# Nanobody edits against a HigA family antidote protein

The target is a bacterial addiction module antidote protein of the HigA family.

Target sequence: MSLRDPTRRPTHPGAVLREDVFPELGMTQTEFAKRLLVSRLTVSELLHEKRGLSTELAARIARLTNTTPQSWLRMQEALDLWRVHQNRQQLAQIKPLAVAG

Starting nanobody, numbered sequentially along the chain: QVQLVESGGSLVQPGGSLRLSCAASGRTSNIEIVGWFRQAPGKEREFVAAIPFLLNKTNYADSAKGRFTLSRDNTKNTVYLQMNSLKPDDTAVYYCAASDIYYRSVGEEDFDYWGQGTQVTVSS

In silico complex, binder last:
Amino acid sequence: MSLRDPTRRPTHPGAVLREDVFPELGMTQTEFAKRLLVSRLTVSELLHEKRGLSTELAARIARLTNTTPQSWLRMQEALDLWRVHQNRQQLAQIKPLAVAG
Amino acid sequence: QVQLVESGGSLVQPGGSLRLSCAASGRTSNIEIVGWFRQAPGKEREFVAAIPFLLNKTNYADSAKGRFTLSRDNTKNTVYLQMNSLKPDDTAVYYCAASDIYYRSVGEEDFDYWGQGTQVTVSS
Repeated sequence: MSLRDPTRRPTHPGAVLREDVFPELGMTQTEFAKRLLVSRLTVSELLHEKRGLSTELAARIARLTNTTPQSWLRMQEALDLWRVHQNRQQLAQIKPLAVAG
Repeated sequence: QVQLVESGGSLVQPGGSLRLSCAASGRTSNIEIVGWFRQAPGKEREFVAAIPFLLNKTNYADSAKGRFTLSRDNTKNTVYLQMNSLKPDDTAVYYCAASDIYYRSVGEEDFDYWGQGTQVTVSS
């Protein structure tokens, strides 16, 4: 049985980039954005946790950092589901289907 | 479905060294992080160290820094905790834990799979 607390905010992928990846790279945010073929604003918003990872952005980061997009996307998915959970009262109006199975 | 088995716990003198192993089996391909926790008698379980598989950048509790080293086999099925300069305060049952989701700040609530534990005793 999982001991996971569903109210705890999962790690934002931007925090991993800011704290664990970027310090080892020795490049500016502008250089990082250039290598990812995205805007500097995109990188800044990601590192400040104001933007999430799309599938495309995760793939670009994984390619550049020699990591896998799946690991990045699992972090984003956990965060997205946590946000939905924080607003779960909005889901209460949706009735589950009574299906066999 | 992942099963974790710890091994290597033993009685050791203060200042000694010990290497713990955590062998994973089952559906291990999606594991993103493995960590070690410990529980001394009468105390709450506490974080010791974790190694995320995304970046291989190990995270250590303050009590472990400089003395313990977490590493993994290239096969990714076994993780090791090398413990040096052991002190009586390190006496505990050591648990291996794993999750399919990487968390940067690690607590026991972030781990879905747990081993049964291995006893480490540090005394003269």

All structures and binding effects described here come from computational prediction, not from measurement.

## N30R + R104S

Computationally, the mutant carrying N30R + R104S binds less favorably than the starting design, which remains the incumbent, or best design so far. In CDR1, N30 hydrogen-bonds to target R74, whereas arginine sets like charges side by side. In CDR3, serine gives up R104's salt bridge with target D20 and only grazes target T11 and E19. Either change could be responsible.

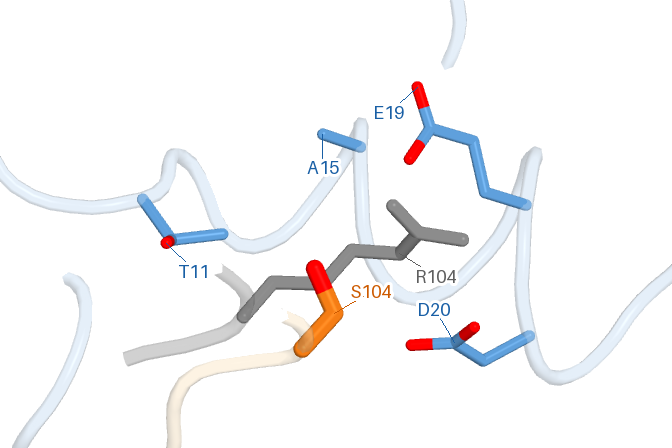
R104S beside target T11, A15, E19 and D20, with the old side chain gray, the new one orange and target residues blue. These views use one predicted model apiece and draw its polar contacts as dashes; some don't hold up in repeat predictions, and the text doesn't count them.

## N30R + S105D

For binding to the target, N30R + S105D is predicted to be beneficial, and this mutant becomes the incumbent. In CDR3, D105 keeps the backbone hydrogen bond to target R8 and adds salt bridges with target R4 and R8. Binder R30 again lies near target R74. An acid suits the target's basic N-terminal stretch and plausibly explains the gain, although neither edit is tested alone.

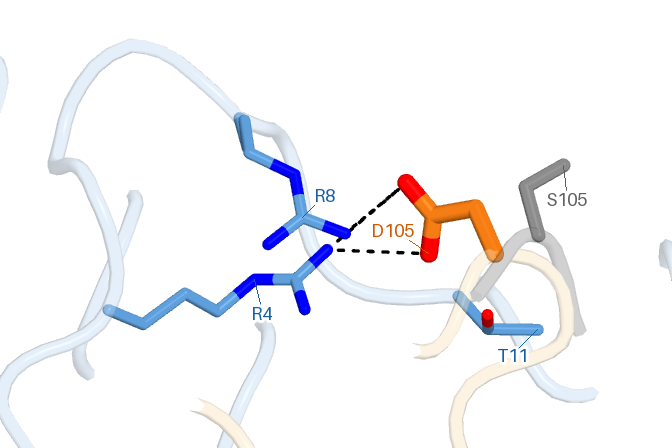
S105D with target R4, R8 and T11.

## I101V + G107R

I101V + G107R, when placed in the incumbent, favorably shifts predicted binding, and both CDR3 edits are carried forward. The smaller V101 still rests against target A78. R107 lies against target R8, which glycine scarcely reaches, while binder D105 loses its salt bridge with target R4. Added packing may outweigh the repulsion between arginines, but the contacts offer no clear explanation.

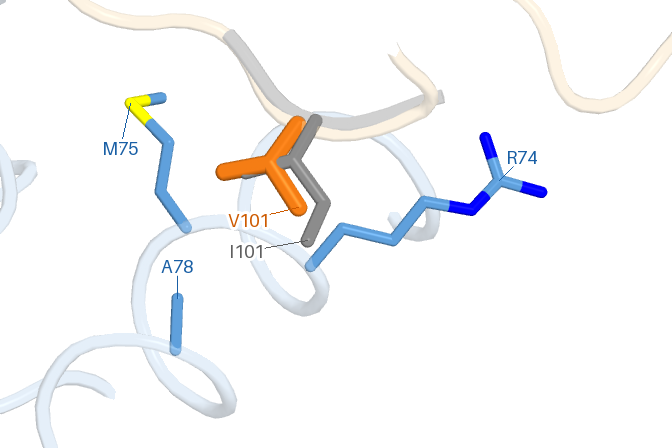
I101V near target R74, M75 and A78.

## L54Y + R104W

In this model, L54Y + R104W appears to leave the binder far worse at binding the target. In the incumbent, L54 of CDR2 nestles against target T67, S71 and W72, and binder R104 pairs with target D20. The mutant cannot be placed reliably on the target, so its contacts are unknown. Bulky rings may fit poorly at one or both sites.

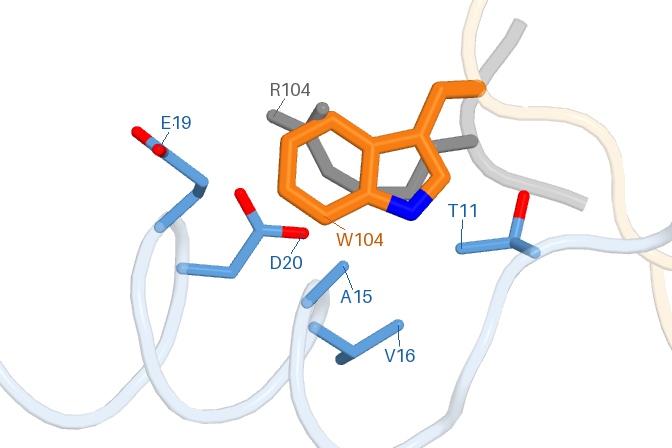
R104W with target T11, A15, V16, E19 and D20.

## Y103H + R104Y

The mutant carrying Y103H + R104Y is computed to bind much less favorably than the incumbent. Histidine loses Y103's packing against target R4 and P10. Y104 keeps the backbone hydrogen bond to target T11 but, being uncharged, cannot form a salt bridge with target D20. Binder E109 and D110 also lose salt bridges, suggesting a disturbance that spreads along CDR3.

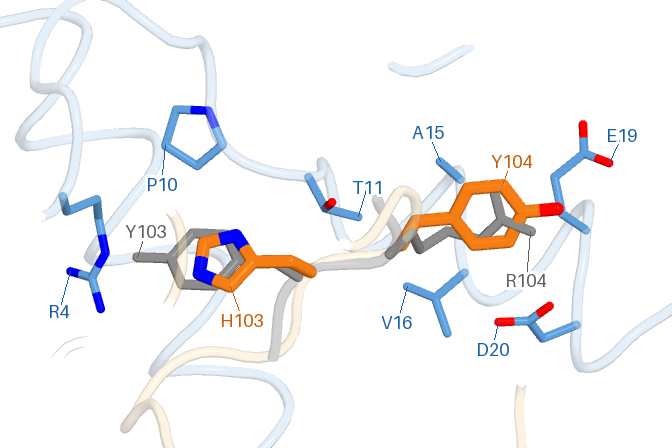
Y103H and R104Y among target R4, P10, T11, E19 and D20.

## R104N + D110F

For predicted binding, R104N + D110F is strongly detrimental. N104 hydrogen-bonds to target T11 but no longer reaches the helix bearing D20. F110 leans on target R8, replacing the aspartate's salt bridges with target R4 and R8. The binder also shifts position, and its E32 leaves target S71. Losing charge pairing in separate regions at once may explain the large drop.

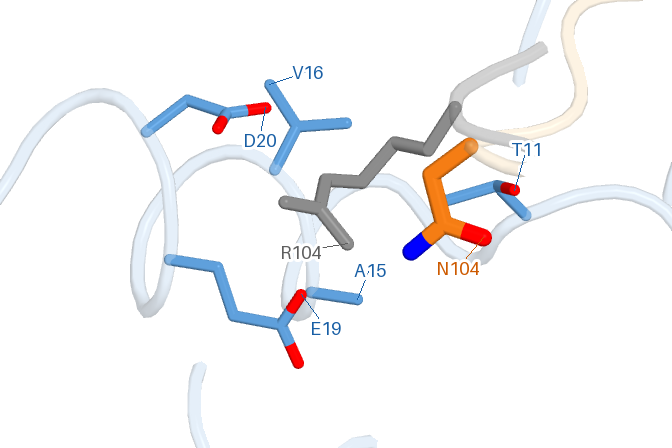
R104N beside target T11, V16, E19 and D20.

## R30S + D100E

Placed in the incumbent, R30S + D100E shifts modelled binding unfavorably. Serine removes the like charge near target R74 but makes little contact there. At binder position 100 in CDR3, either acid only brushes the same arginine. The contacts do not explain the decline, since relieving an apparent repulsion would ordinarily be expected to help.

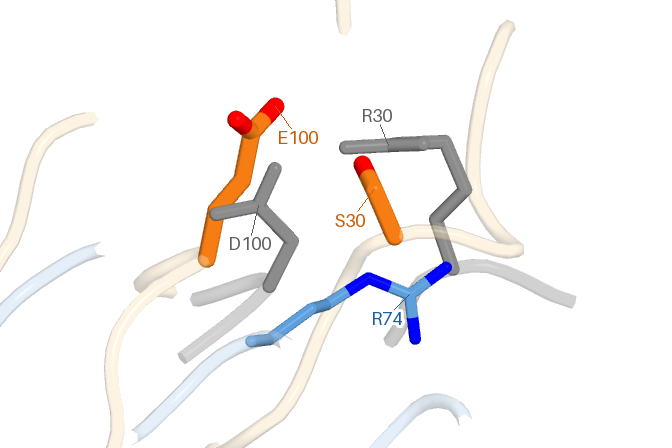
R30S and D100E with target R74.

## R30N + L54I

In this model, R30N + L54I appears to weaken binding. The restored N30 hardly engages target R74. Isoleucine at binder position 54 keeps contact with target S71 and W72 but trades T67 for M75, and binder E32 loses its hydrogen bond to target S71. Branching nearer the backbone may suit this patch less well, though the reversion could also contribute.

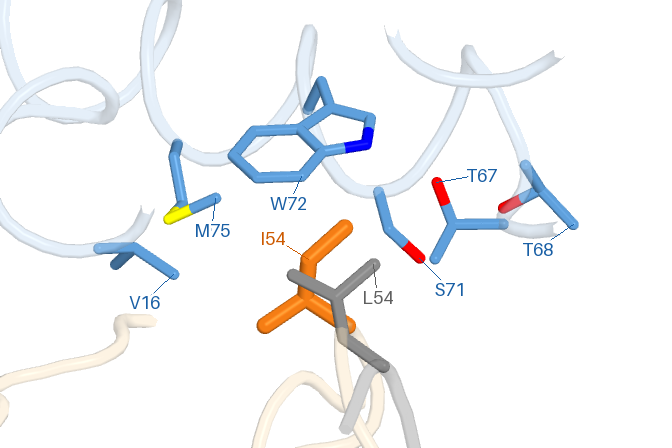
L54I against target T67, S71, W72 and M75.

## D105S + D110E

Computationally, the D105S + D110E mutant compares unfavorably with the incumbent. S105 hydrogen-bonds to target R8 but carries no charge. The longer E110 retains a salt bridge with target R8 and loses the one with R4. Binder S99 and Y103 gain hydrogen bonds to target R4, which apparently do not make up for the poorer charge pairing.

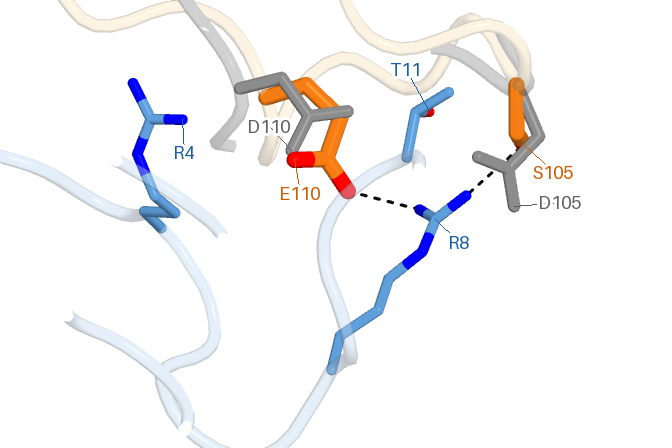
D105S and D110E near target R4, R8 and T11.

## Y102S + E108A

For binding to the target, Y102S + E108A is predicted to be highly detrimental. The Y102 ring in CDR3 covers target V16 and M75, whereas serine reaches neither. Binder position 108 has no persistent target contact before or after. Uncovering the hydrophobic patch is the likelier cause, although removing an acid could also affect the loop, where binder E109 loses its salt bridge with target R8.

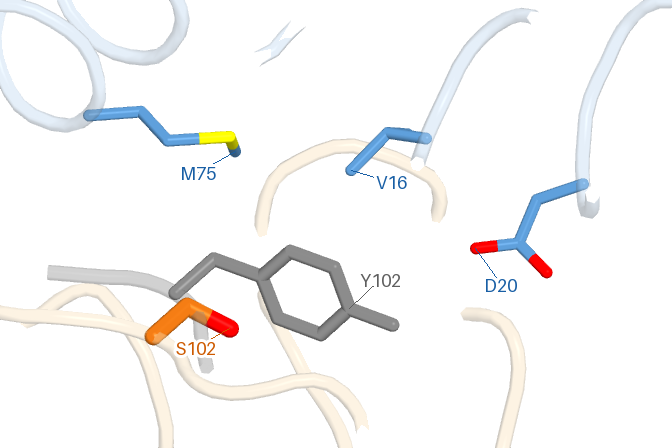
Y102S beside target V16, D20 and M75.

## D105N + E109L

D105N + E109L, introduced into the incumbent, shifts computed binding unfavorably. N105 preserves the backbone hydrogen bond to target R8. L109 bonds backbone to backbone with target D5 but lacks the glutamate's salt bridge with target R8, and binder D110 loses its bridge to target R4. Both edits remove negative charge, consistent with these target arginines preferring acidic partners.

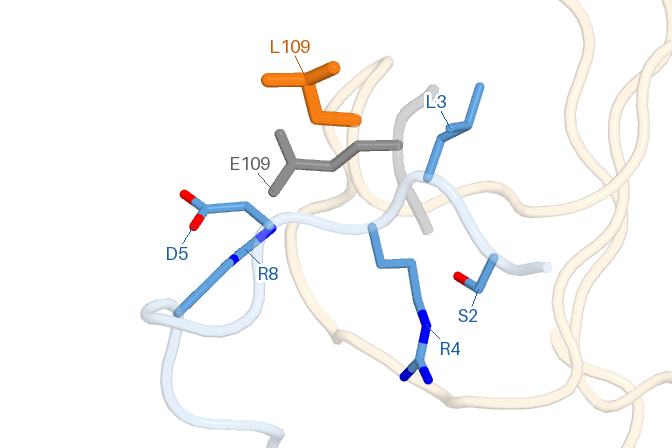
E109L with target S2, L3, R4, D5 and R8.

## L54E + L55N

As modelled, L54E + L55N leaves the binder much worse at binding the target. E54 retains contact with target S71 but loses T67 and W72, while N55 gives up the leucine's packing against target D20. Binder E32 also parts from target S71. Polar replacements for these CDR2 leucines probably match the nonpolar surface around target W72 poorly.

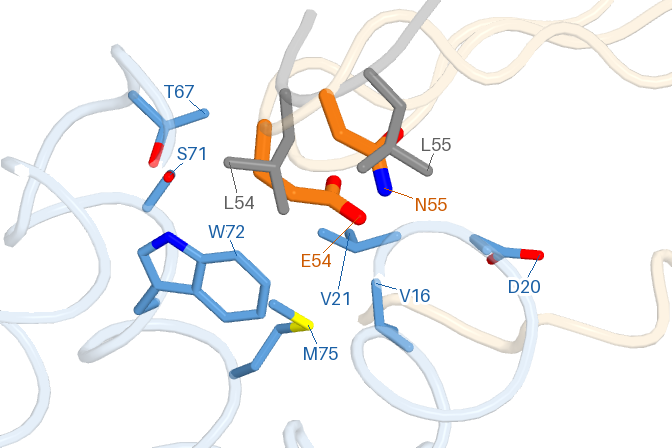
L54E and L55N among target D20, V21, T67, S71 and W72.

## E32Y + L55K

The mutant carrying E32Y + L55K is predicted to bind far less favorably than the incumbent. In CDR1, Y32 lies against target S71, R74 and M75 and hydrogen-bonds to the S71 backbone, but forfeits the salt bridge with R74. K55 finds no lasting partner, where leucine touched target D20. The ring's added packing seems unable to offset these losses.

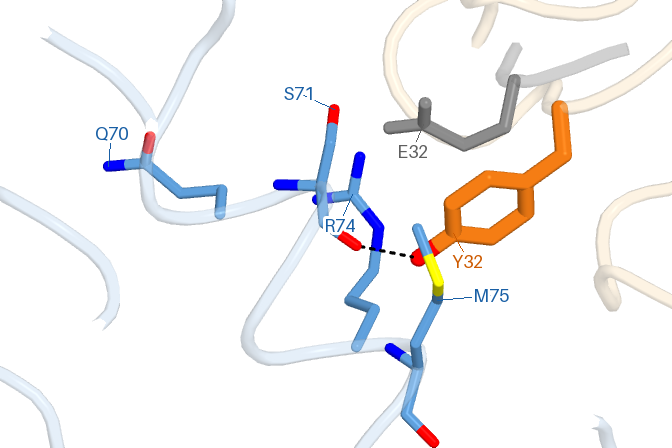
E32Y against target Q70, S71, R74 and M75.

## L55M + Y103K

For modelled binding, L55M + Y103K is detrimental. Methionine only skims target V16 and D20, and lysine loses the tyrosine's packing against target R4 and P10. Binder E109 and D110 also lose salt bridges with target R8 and R4, respectively. Replacing a flat ring with a positive charge may be a poor trade near these arginines, though the edits are not separated.

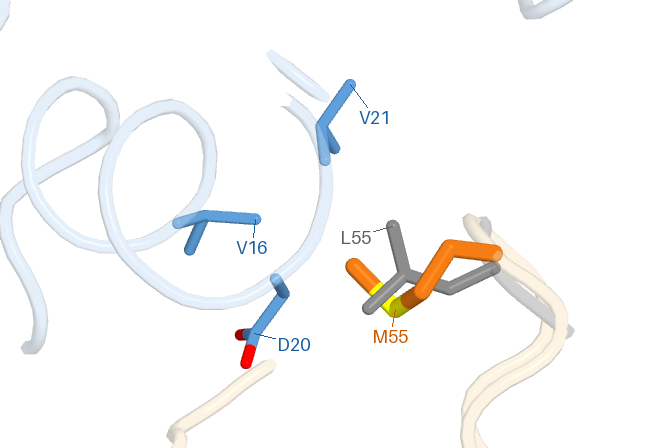
L55M near target V16, D20 and V21.

## K57R + Y102I

K57R + Y102I, when placed in the incumbent, lowers predicted binding. In CDR2, R57 keeps the salt bridge with target D20, hydrogen-bonds to its backbone and adds a bridge to target E24. I102 touches target M75 but loses V16, and binder E109 and D110 again lose salt bridges. The CDR3 losses may mask any benefit from the arginine.

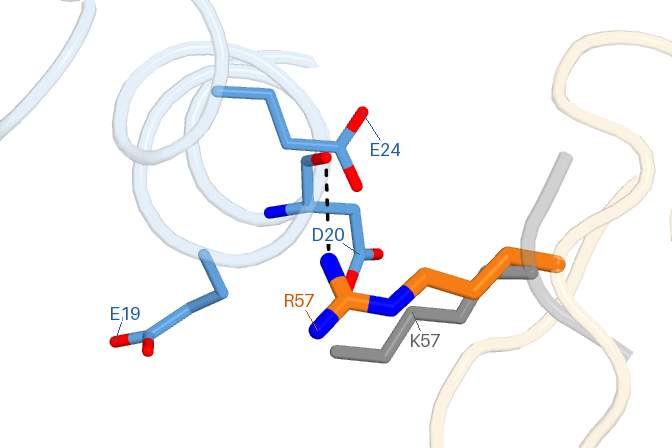
K57R with target E19, D20 and E24.

## D100E + R104T

In this model, D100E + R104T appears to leave binding no better or worse, and the incumbent stays. E100 remains in marginal contact with target R74. T104 keeps the backbone hydrogen bond to target T11 and adds a side-chain bond to it, but loses the arginine's packing and its salt bridge with target D20. That bridge therefore seems dispensable here, so its loss alone is unlikely to explain the earlier mutants at position 104, all of which carry another edit.

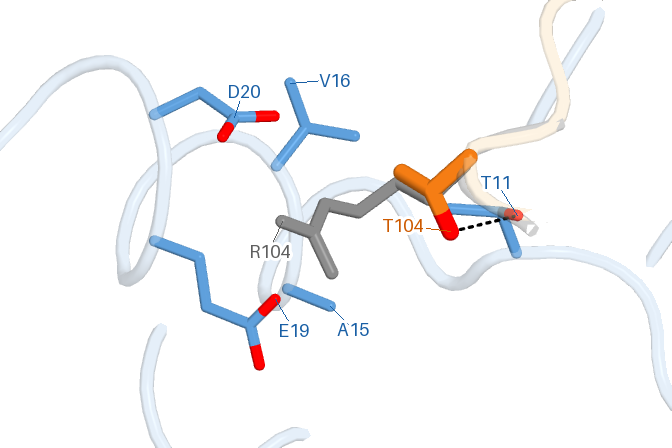
R104T beside target T11, A15, V16, E19 and D20.

## E32D + Y102L

Computationally, the binder carrying E32D + Y102L binds less favorably than the incumbent. The shorter D32 holds the salt bridge with target R74 but no longer reaches S71. L102 forms backbone hydrogen bonds with target T11 yet loses the ring's contacts with target V16 and M75. Preserving charge and hydrophobic character seems insufficient when reach and shape change.

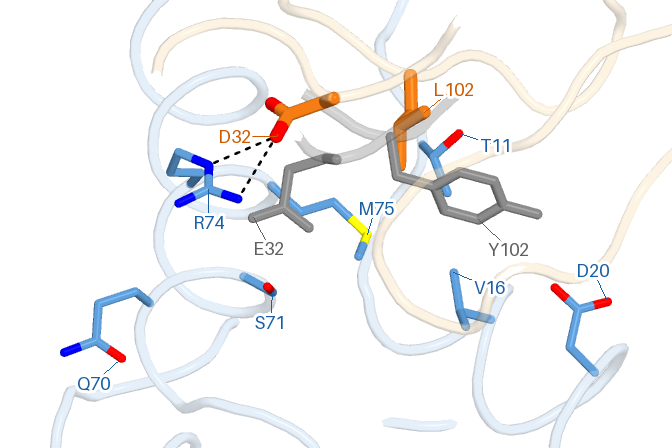
E32D and Y102L among target T11, V16, S71, R74 and M75.

## P52W + D100E

For binding to the target, P52W + D100E is predicted to be beneficial, and this mutant becomes the incumbent. Neither proline nor tryptophan at CDR2 position 52 makes sustained target contact, and E100 only brushes target R4. Elsewhere, binder S29 and R30 gain contacts with target R74 and binder L55 meets target V21, while binder E32 leaves target S71.

The effect may be indirect, through loop shape. D100E also occurs in mutants that bring no gain, which points toward P52W without isolating it.

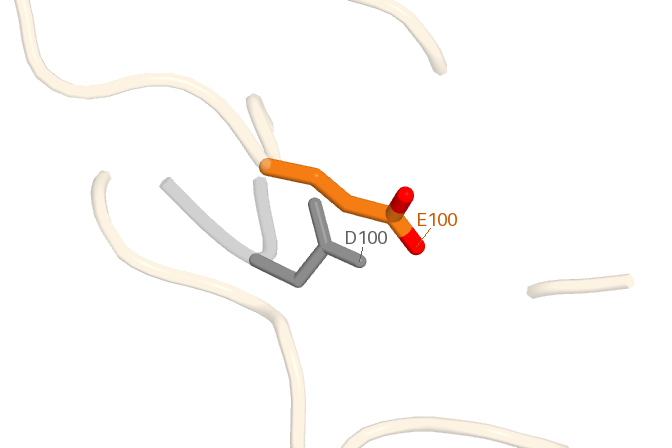
D100E, with no target residue near enough to be drawn.

## The design carrying N30R + P52W + D100E + I101V + S105D + G107R

This incumbent is the best design overall. It is predicted to bind far better than the starting nanobody, and its interface is modelled with confidence.

Final sequence: QVQLVESGGSLVQPGGSLRLSCAASGRTSRIEIVGWFRQAPGKEREFVAAIWFLLNKTNYADSAKGRFTLSRDNTKNTVYLQMNSLKPDDTAVYYCAASEVYYRDVREEDFDYWGQGTQVTVSS

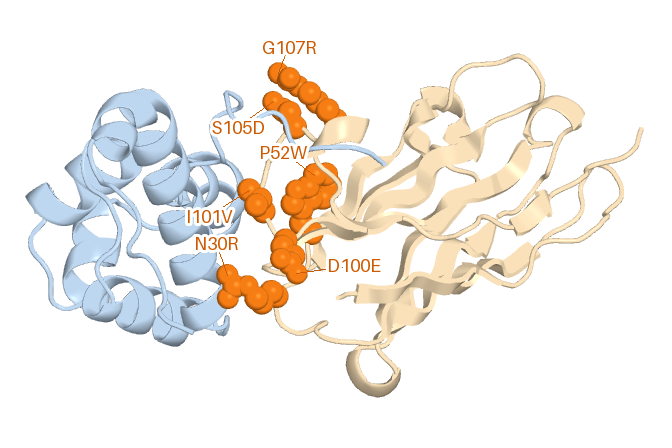
The whole final complex, with the target pale blue, the binder pale orange and side chains that differ from the start as orange spheres.

## What the predictions favor

Because edits come in pairs, preferences at single positions are inferences. The predictions favor aromatic side chains in the middle of CDR3, with Y102 over target V16 and M75 and Y103 along target R8, R9 and P10. In CDR2 they favor leucines, with L54 against target T67 and W72 and L55 against target D20 and V21.

Around this packing, they favor acids facing the target's arginines: binder E32 at target R74, and binder D105, E109 and D110 near target R4 and R8, where the unedited binder D112 also pairs. Binder K57 and R104 meet target D20, although threonine at 104, which keeps the backbone bond to target T11, is tolerated alongside D100E.

The predictions disfavor mutants that replace the tyrosines, make the leucines polar, remove or resize the contacting acids, or put a large ring at position 104. Nearby like charges need not be avoided outright: binder R30 and R107 both lie against target arginines in the final design, and R30 also forms a salt bridge with target E77.